Q: A histidine at the end of a helix lies in the site on this target, a MarR family transcriptional regulator from Nocardia. What are the starting sequences worth reading against it? Here they are.

Target: MRTSQRSAHPRDETGVPKPLGYWVKHVHDRLESNLAAQLREFGLDRRSWQVLNTIAHGPVDQAAIDRALAPFLDSDEPTVAPYVARLATRGLVQVDHAGYYVLTPEGAALHEPAADRIHAGRLATTAGISPTEYAQLLGLLRRVAENVDAVHAQWK

Starting minibinder: MVEERYKNTKKYLRKYYSEEEVEQIMKELKELAEEYAKENEDKGISFDEALNFMLAAVSYYLLGYI

Computed backbone of the complex, before any changes:
């Protein structure tokens, strides 16, 4: 089996080492752009996907959608109602006789392949990384985040 | 109503994950909901409300949201 391209010796590296902040930003930006690209093939953005997916897992009325997604909204996004309205205008969601949102047949036909594409992207993103390695990565990132939060709190 | 959303979320996850993985994911979502409700007890947020948030967050948890 071929050895890793990463050097085992500190002095054998031929490039400039990238620090933690570089990799955190790089991974974040690429995860965001990859998701956006996957969703764009379905005429969706992140918020419209979140709304569509929340409705798919219902039952939810308008107030329940807002409550479920409120923690994720930016300060300039007071509600997801515009996204719900756009999905309805596209014929992807509708309100049933009991007042709950449901996917239309067209909405279900769009939701299923979109969910499949996003899941495939998740599998590809973690290819070659064992569950143990992934858990270790998350644990280390959480510890760093706690330290950063503690430092940040000192500046208030 | 949160119980029905919980069951629907499990049904969705079974499409992509093994039963063992689904049970672990749902256990983690419940634990996060318990923690969220405890941290926001002063705001009157119940476990059911916290669980609704965590069920909506499943797309972030599983989709690599950052």
């Amino acid at each position: 089996m071929r050895t890793s391209q990463r050097s085992a010796h500190p002095r054998d590296e031929t490039g400039v080492p990238k620090p933690l902040g570089y990799w955190v930003k790089h991974v974040h930006d690429r995860l965001e752009s990859n998701l956006a690209a996957q969703l764009r093939e379905f005429g969706l953005d992140r918020r419209s996907w979140q709304v569509l997916n929340t409705i798919a897992h219902g039952p939810v009325d308008q107030a329940a959608i807002d409550r479920a997604l409120a923690p994720f909204l930016d300060s300039d996004e007071p509600t997801v109602a515009p996204y719900v309205a756009r999905l309805a205008t596209r014929g992807l969601v509708q309100v049933d006789h009991a007042g709950y949102y449901v996917l239309t047949p067209e909405g279900a036909a769009l939701h299923e392949p979109a969910a499949d594409r996003i899941h495939a992207g998740r599998l590809a993103t973690t290819a070659g990384i064992s569950p143990t390695e992934y858990a270790q990565l998350l644990g280390l990132l959480r510890r760093v985040a706690e330290n950063v939060d503690a430092v940040h709190a000192q500046w208030k | 109503m949160v119980e029905e959303r919980y069951k629907n979320t499990k049904k969705y996850l079974r499409k992509y994950y093994s039963e063992e993985e689904v049970e672990q994911i749902m256990k983690e979502l419940k634990e996060l909901a318990e923690e969220y409700a405890k941290e926001n007890e002063d705001k009157g947020i119940s476990f059911d409300e916290a669980l609704n948030f965590m069920l909506a967050a499943v797309s972030y948890y599983l989709l690599g949201y950052i």

A: That histidine is the target's H57, which meets the binder's first helix, while the binder's third helix lies against target Q50, A68, P71 and F72. All structures here are computed, and every change in binding is a prediction, never a measurement.

Q: Each round makes swaps in the binder's parent sequence, the best so far. What does Y60E do?

A: Y60 rests against target Q50 and F72. Predicted binding is about unchanged, so the parent stays. The binder adopts a different pose, with E60 hydrogen bonding to target Y134, so this says little about glutamate in the original spot.

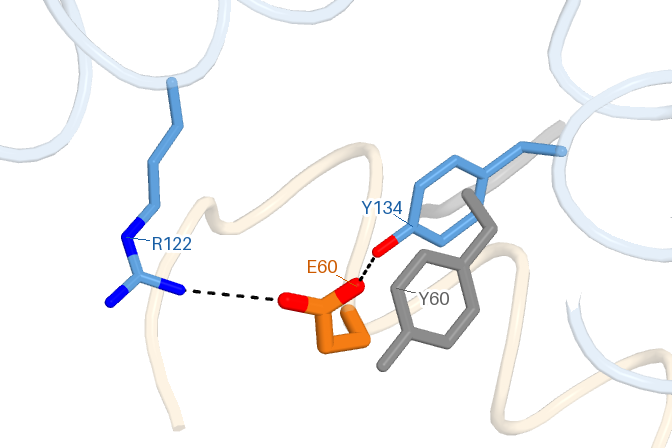
Y60E near target R122 and Y134, with the old side chain gray, the new one orange and target residues blue. Only one of the repeated predictions is pictured each time, with dashes for its possible hydrogen bonds; the text counts only contacts that most of the models share.

Q: And A56I+A57R+Y60F?

A: A56 touches target A68, A57 touches F72, and Y60 meets Q50 and F72. Predicted binding is stronger, and this becomes the parent sequence. In a shifted pose, I56 reaches target V60, A64, A68 and L69, R57 hydrogen bonds to the A68 backbone, and F60 sits among R47, Q50, L69 and F72. Fuller coverage of this largely nonpolar patch probably helps, though no single swap can be credited.

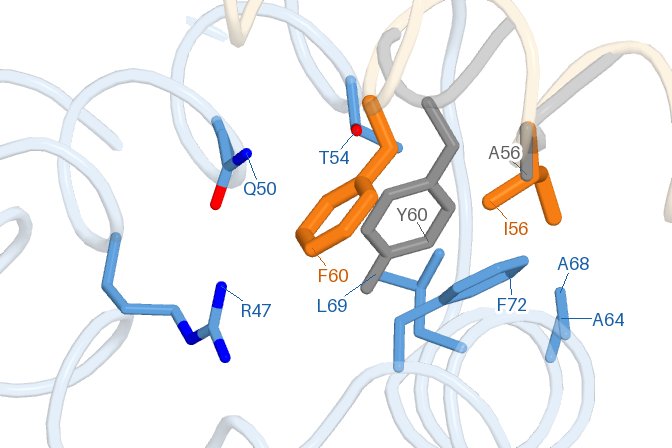
Y60F and A56I with target R47, Q50, T54, A64, A68, L69 and F72.

Q: What about Y6K+S59M+G64E?

A: Y6 has no steady contact, S59 touches target H57 and makes a backbone hydrogen bond with N53, and G64 grazes the R46 to N53 stretch. The variant comes out behind in the prediction. E64 bonds to target R46 and Q50, but M59 loses the N53 bond, and binder K15 loses its salt bridge to E112. Larger side chains may crowd the third helix.

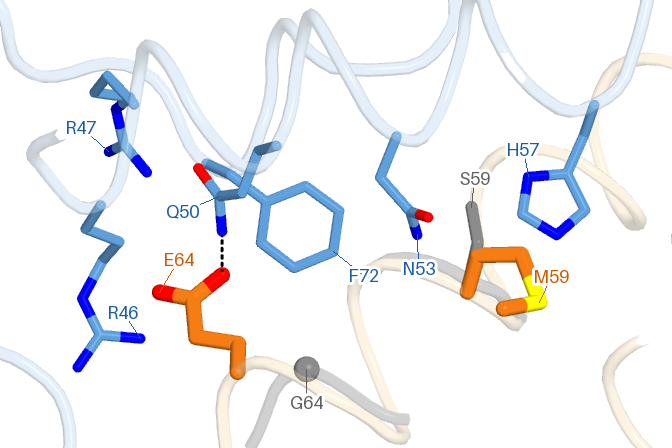
G64E and S59M near target R46, Q50, N53 and H57.

Q: How does R5E+Y17F+F53V fare?

A: R5 hydrogen bonds to the backbone of target T54 and G58, Y17 touches R122, and F53 lies against R67 and A68. Predicted binding is far weaker. F17 and V53 keep their partners, whereas E5 only brushes the H57 to V60 stretch. Glutamate cannot donate hydrogen bonds to backbone carbonyls, making it the likeliest culprit.

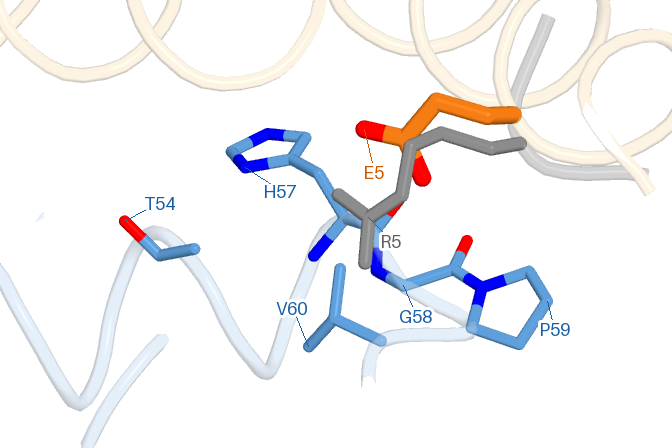
R5E beside target T54, H57 and G58.

Q: What happens with Y65Q?

A: Y65, in the binder's tail, leans on target R46. The prediction hardly moves, and the parent is kept. Q65 only skims R46 and Q50, so the ring seems to contribute little.

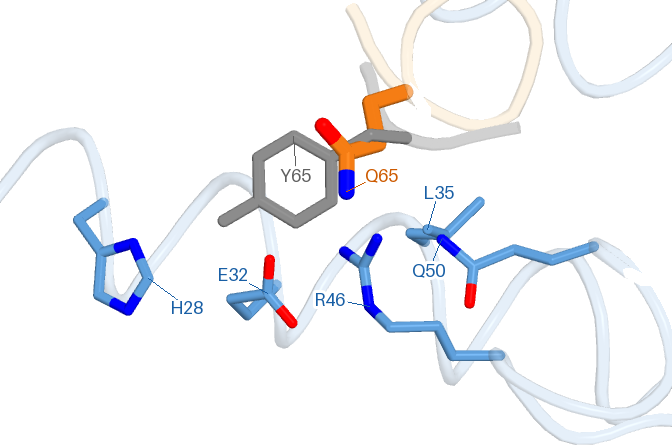
Y65Q near target L35, R46 and Q50.

Q: And N52R?

A: N52 has no steady contact with the target. The swap is expected to enhance affinity and is carried forward. R52 just reaches target P59, V60 and A64. The nearby D61 may favor a positive charge, but these light contacts do not establish the cause.

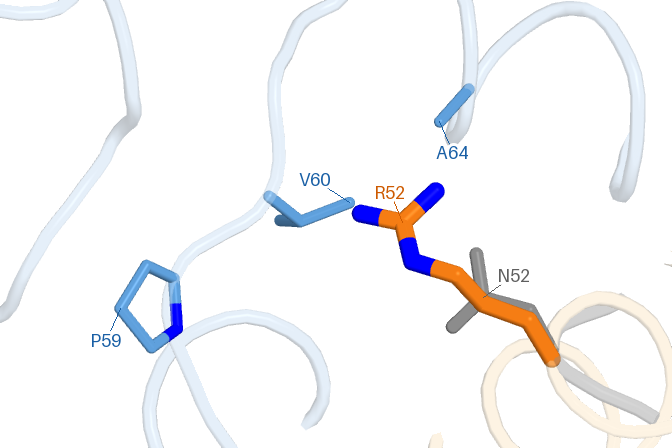
N52R with target P59, V60 and A64.

Q: What does I45L+M54A+I56A do?

A: I45 and M54 make no steady target contact, while I56 covers target V60, A64, A68 and L69. This variant is predicted to bind far worse, and the model cannot place it reliably. Shrinking I56 plausibly uncovers the nonpolar patch, though the other swaps could disturb the binder's own fold.

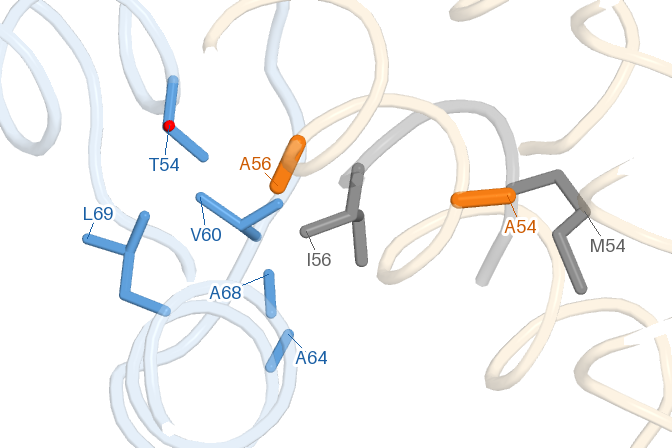
I56A and M54A with target V60, A64, A68 and L69.

Q: How about S59L?

A: S59 sits against target H57, its backbone bonded to N53. Predicted binding is reduced. L59 touches both residues but lacks that hydrogen bond, and binder T9 loses its hold on H57. As with methionine, the side chain may be too large for the space.

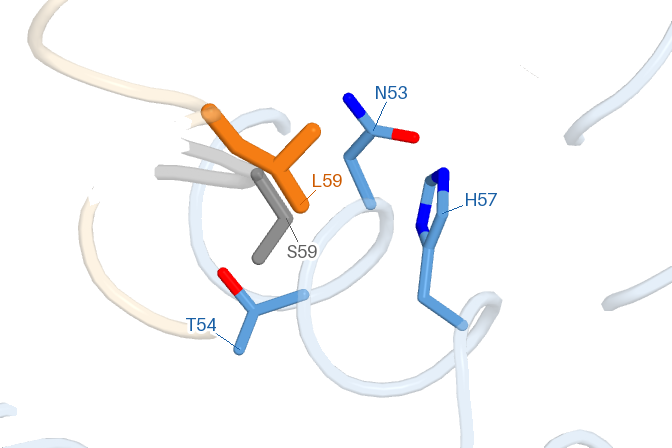
S59L among target N53, T54 and H57.

Q: And L63A?

A: L63 makes only glancing contact with target W49, N53, H57 and I118. Alanine comes out ahead in the prediction and joins the parent sequence. A63 nestles against W49, Q50 and N53, with a backbone hydrogen bond to W49, and binder S59 now bonds to H57. The smaller side chain probably lets the helix settle closer.

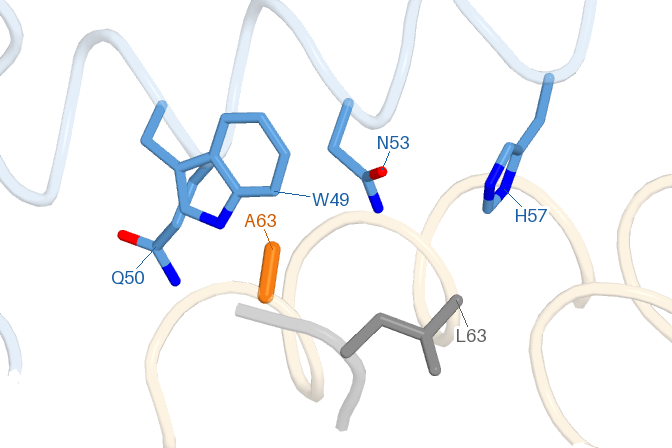
L63A with target W49, Q50, N53 and H57.

Q: What comes of E4I?

A: E4 has no steady target contact in this parent. Predicted binding is weaker. I4 merely brushes target H57 and P59, and binder F60 loses its backbone bond to Q50, although other contacts appear. The contacts give no clear explanation.

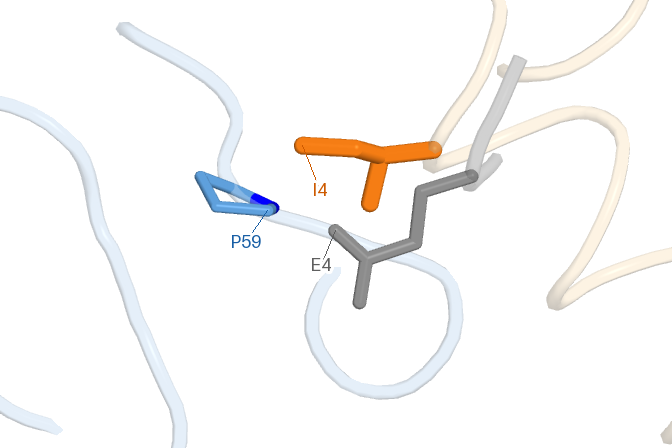
E4I near target P59.

Q: What about K7R+K30E+L62I?

A: None of these residues touches the target steadily. Predicted binding is improved, and all three swaps are kept. The new residues also stay clear of the target, but binder R52 gains a salt bridge to target D61. Any benefit is presumably indirect, perhaps through the binder's shape or charge.

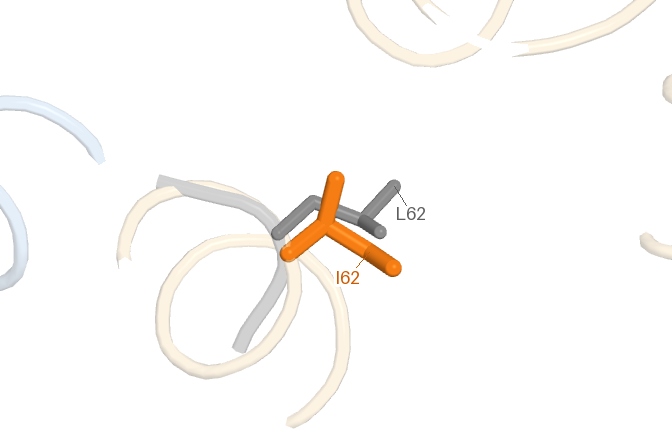
L62I, with no target residue close enough to be drawn.

Q: How does Y12Q+I45M+R57I compare?

A: Y12 lies against target N53 and H57, I45 grazes R67, and R57 spans A68, P71 and F72 while bonding to the A68 backbone. The set is expected to reduce affinity. Q12 keeps only H57, M45 changes little, and I57 loses P71 and the hydrogen bond, which isoleucine's side chain cannot make. Either the lost ring or the lost arginine could be responsible.

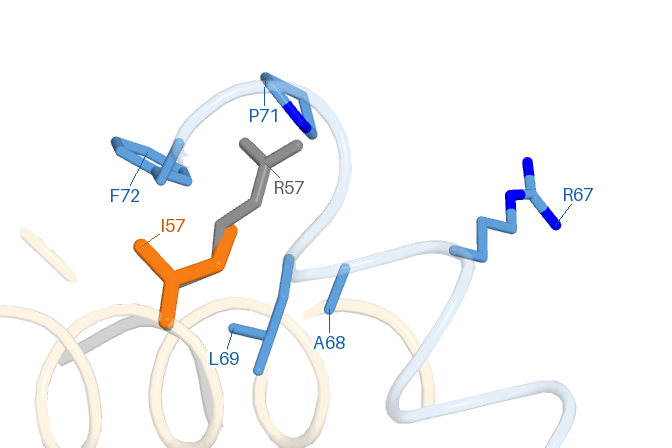
R57I with target R67, A68, P71 and F72.

Q: And A63L?

A: A63 fits against target W49, Q50 and N53. With leucine restored, predicted binding is much weaker. L63 finds no steady contact, and the bonds from binder R52 to target D61 and from binder S59 to target H57 disappear. Tested alone in both directions, this position appears to favor the small residue.

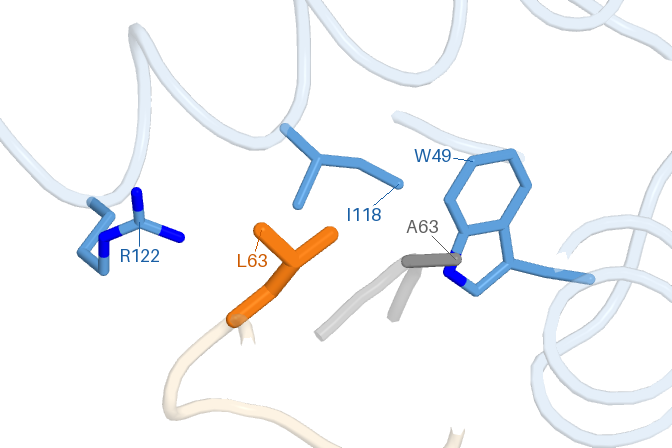
A63L near target W49, I118 and R122.

Q: What does R57D+Y65W+I66L do?

A: R57 holds target A68, P71 and F72, Y65 skims L35 and R46, and I66 touches N34, L35 and R122, with a backbone bond to R122. The variant falls far behind in the prediction. D57 trades its partners for a salt bridge to target R67, W65 meets Q50, and L66 touches only R122. The new charge pair seemingly cannot repay the losses at positions 57 and 66.

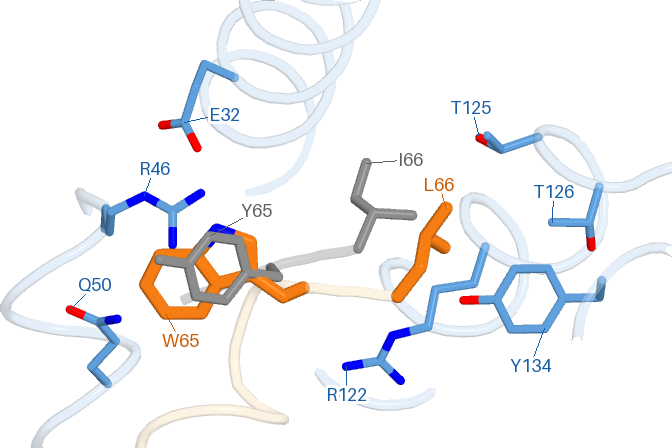
I66L and Y65W near target R46, Q50 and R122.

Q: What about Y61F?

A: Y61 rests on target F72. Predicted binding is essentially the same, so tyrosine stays. F61 keeps that contact, suggesting the hydroxyl is dispensable. The bonds from binder R52 to target D61 and from binder S59 to target H57 vanish here too, so neither looks essential.

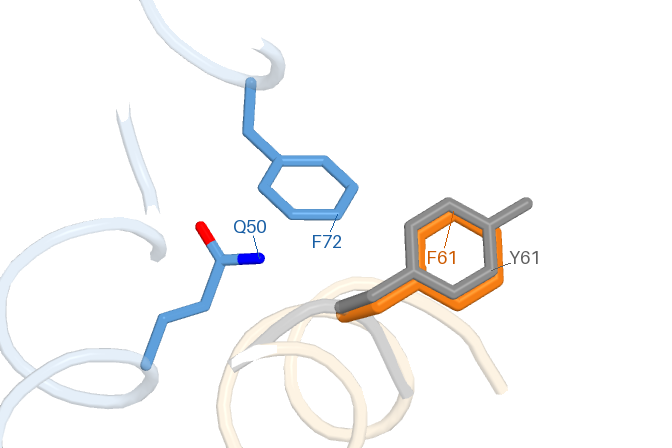
Y61F with target Q50 and F72.

Q: And Y16E+F60L+A63E?

A: Y16 touches target R122, F60 sits among R47, Q50, L69 and F72, and A63 meets W49, Q50 and N53. This combination is predicted to bind much worse. Both glutamates form salt bridges with R122, but L60 loses R47 and F72, and E63 loses Q50 and N53. Close fit probably matters more here than added charge pairs.

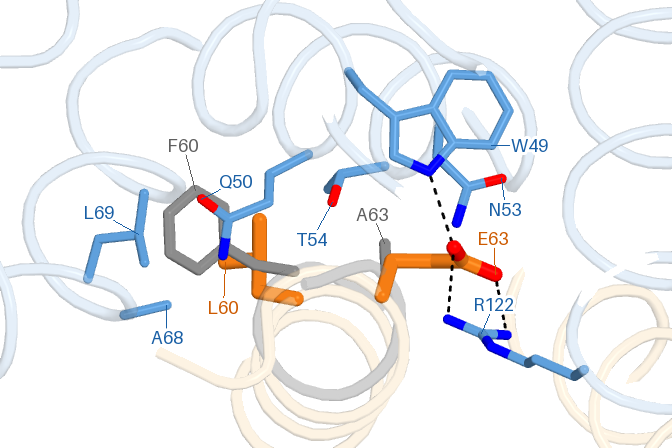
F60L and A63E with target W49, Q50, N53, L69 and R122.

Q: How does I56A+F60Y+Y61G fare?

A: I56 covers target V60, A68 and L69, while F60 and Y61 both contact F72. Predicted binding is sharply reduced, and no trustworthy pose emerges. The swaps remove much of the nonpolar surface facing this patch, and glycine may loosen the helix, but their effects cannot be separated.

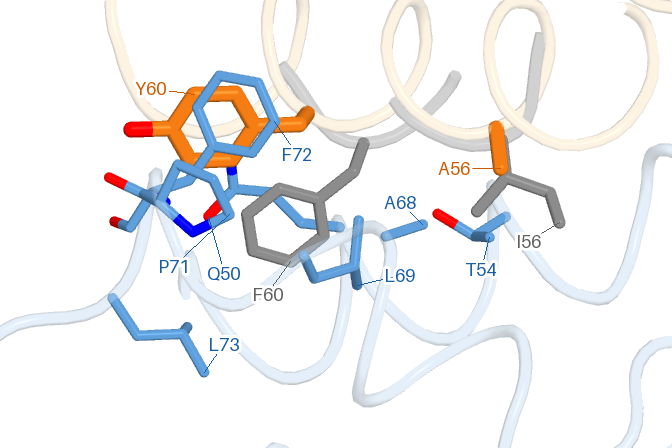
F60Y and I56A with target Q50, A68, L69 and F72.

Q: What happens with R5Q+Y16K+F53R?

A: R5 bonds to the backbone of target T54 and G58, Y16 touches R122, and F53 lies against R67 and A68. A large drop in affinity is predicted, with the binder's placement left uncertain. Besides losing R5, the variant puts positive charges beside target R122 and R67, which may repel them.

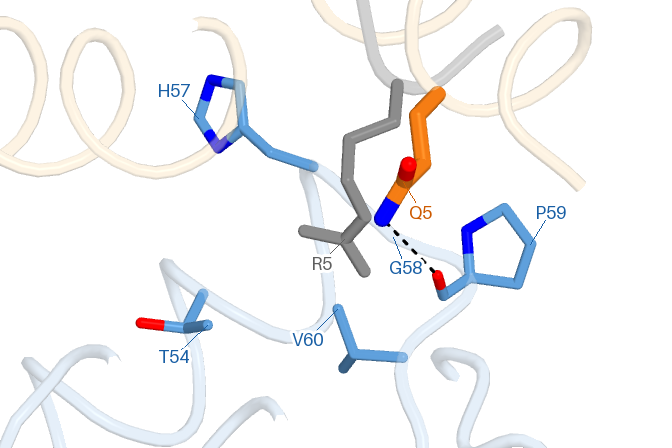
R5Q near target T54, H57 and G58.

Q: And E4F?

A: E4 lightly brushes target H57, G58 and P59. Predicted binding stays about level, and the parent is retained. F4 settles against P59, but as with isoleucine, a nonpolar side chain at this edge brings no evident gain.

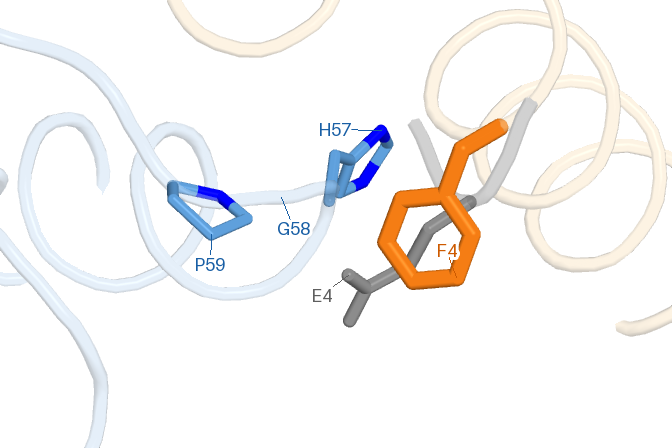
E4F with target H57, G58 and P59.

Q: Which design is best overall?

A: It is the one carrying K7R+K30E+N52R+A56I+A57R+Y60F+L62I+L63A. It is predicted to bind far better than the start, with a confidently modelled interface.

Final design: MVEERYRNTKKYLRKYYSEEEVEQIMKELEELAEEYAKENEDKGISFDEALRFMLIRVSFYIAGYI

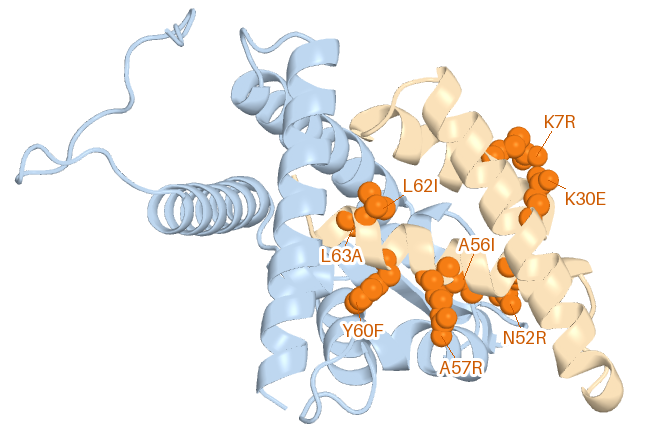
The final complex, with the target pale blue, the binder pale orange and side chains that differ from the start as orange spheres.

Q: What does this target want from a binder?

A: The predictions favor a closely seated third helix. Binder I56 and F60 and an aromatic ring at 61 cover target V60, A68, L69 and F72, while binder R57 bonds to the A68 backbone. Small residues at 59 and 63 suit the target's W49 to H57 helix, and arginine is favored at 52, near target D61. Binder R5 bonds to the backbone around target H57, Y12 lies against that histidine, and I66 reaches L35 and R122. Support for positions 5, 12, 56, 57, 60 and 66 comes from combined swaps, so their individual roles are less certain.

The predictions argue against bulk at 59 or 63, stripping the nonpolar cover, replacing R5 or R57, and trading close fit for salt bridges. Position 65 tolerates glutamine, and nonpolar residues at 4 offer no predicted advantage.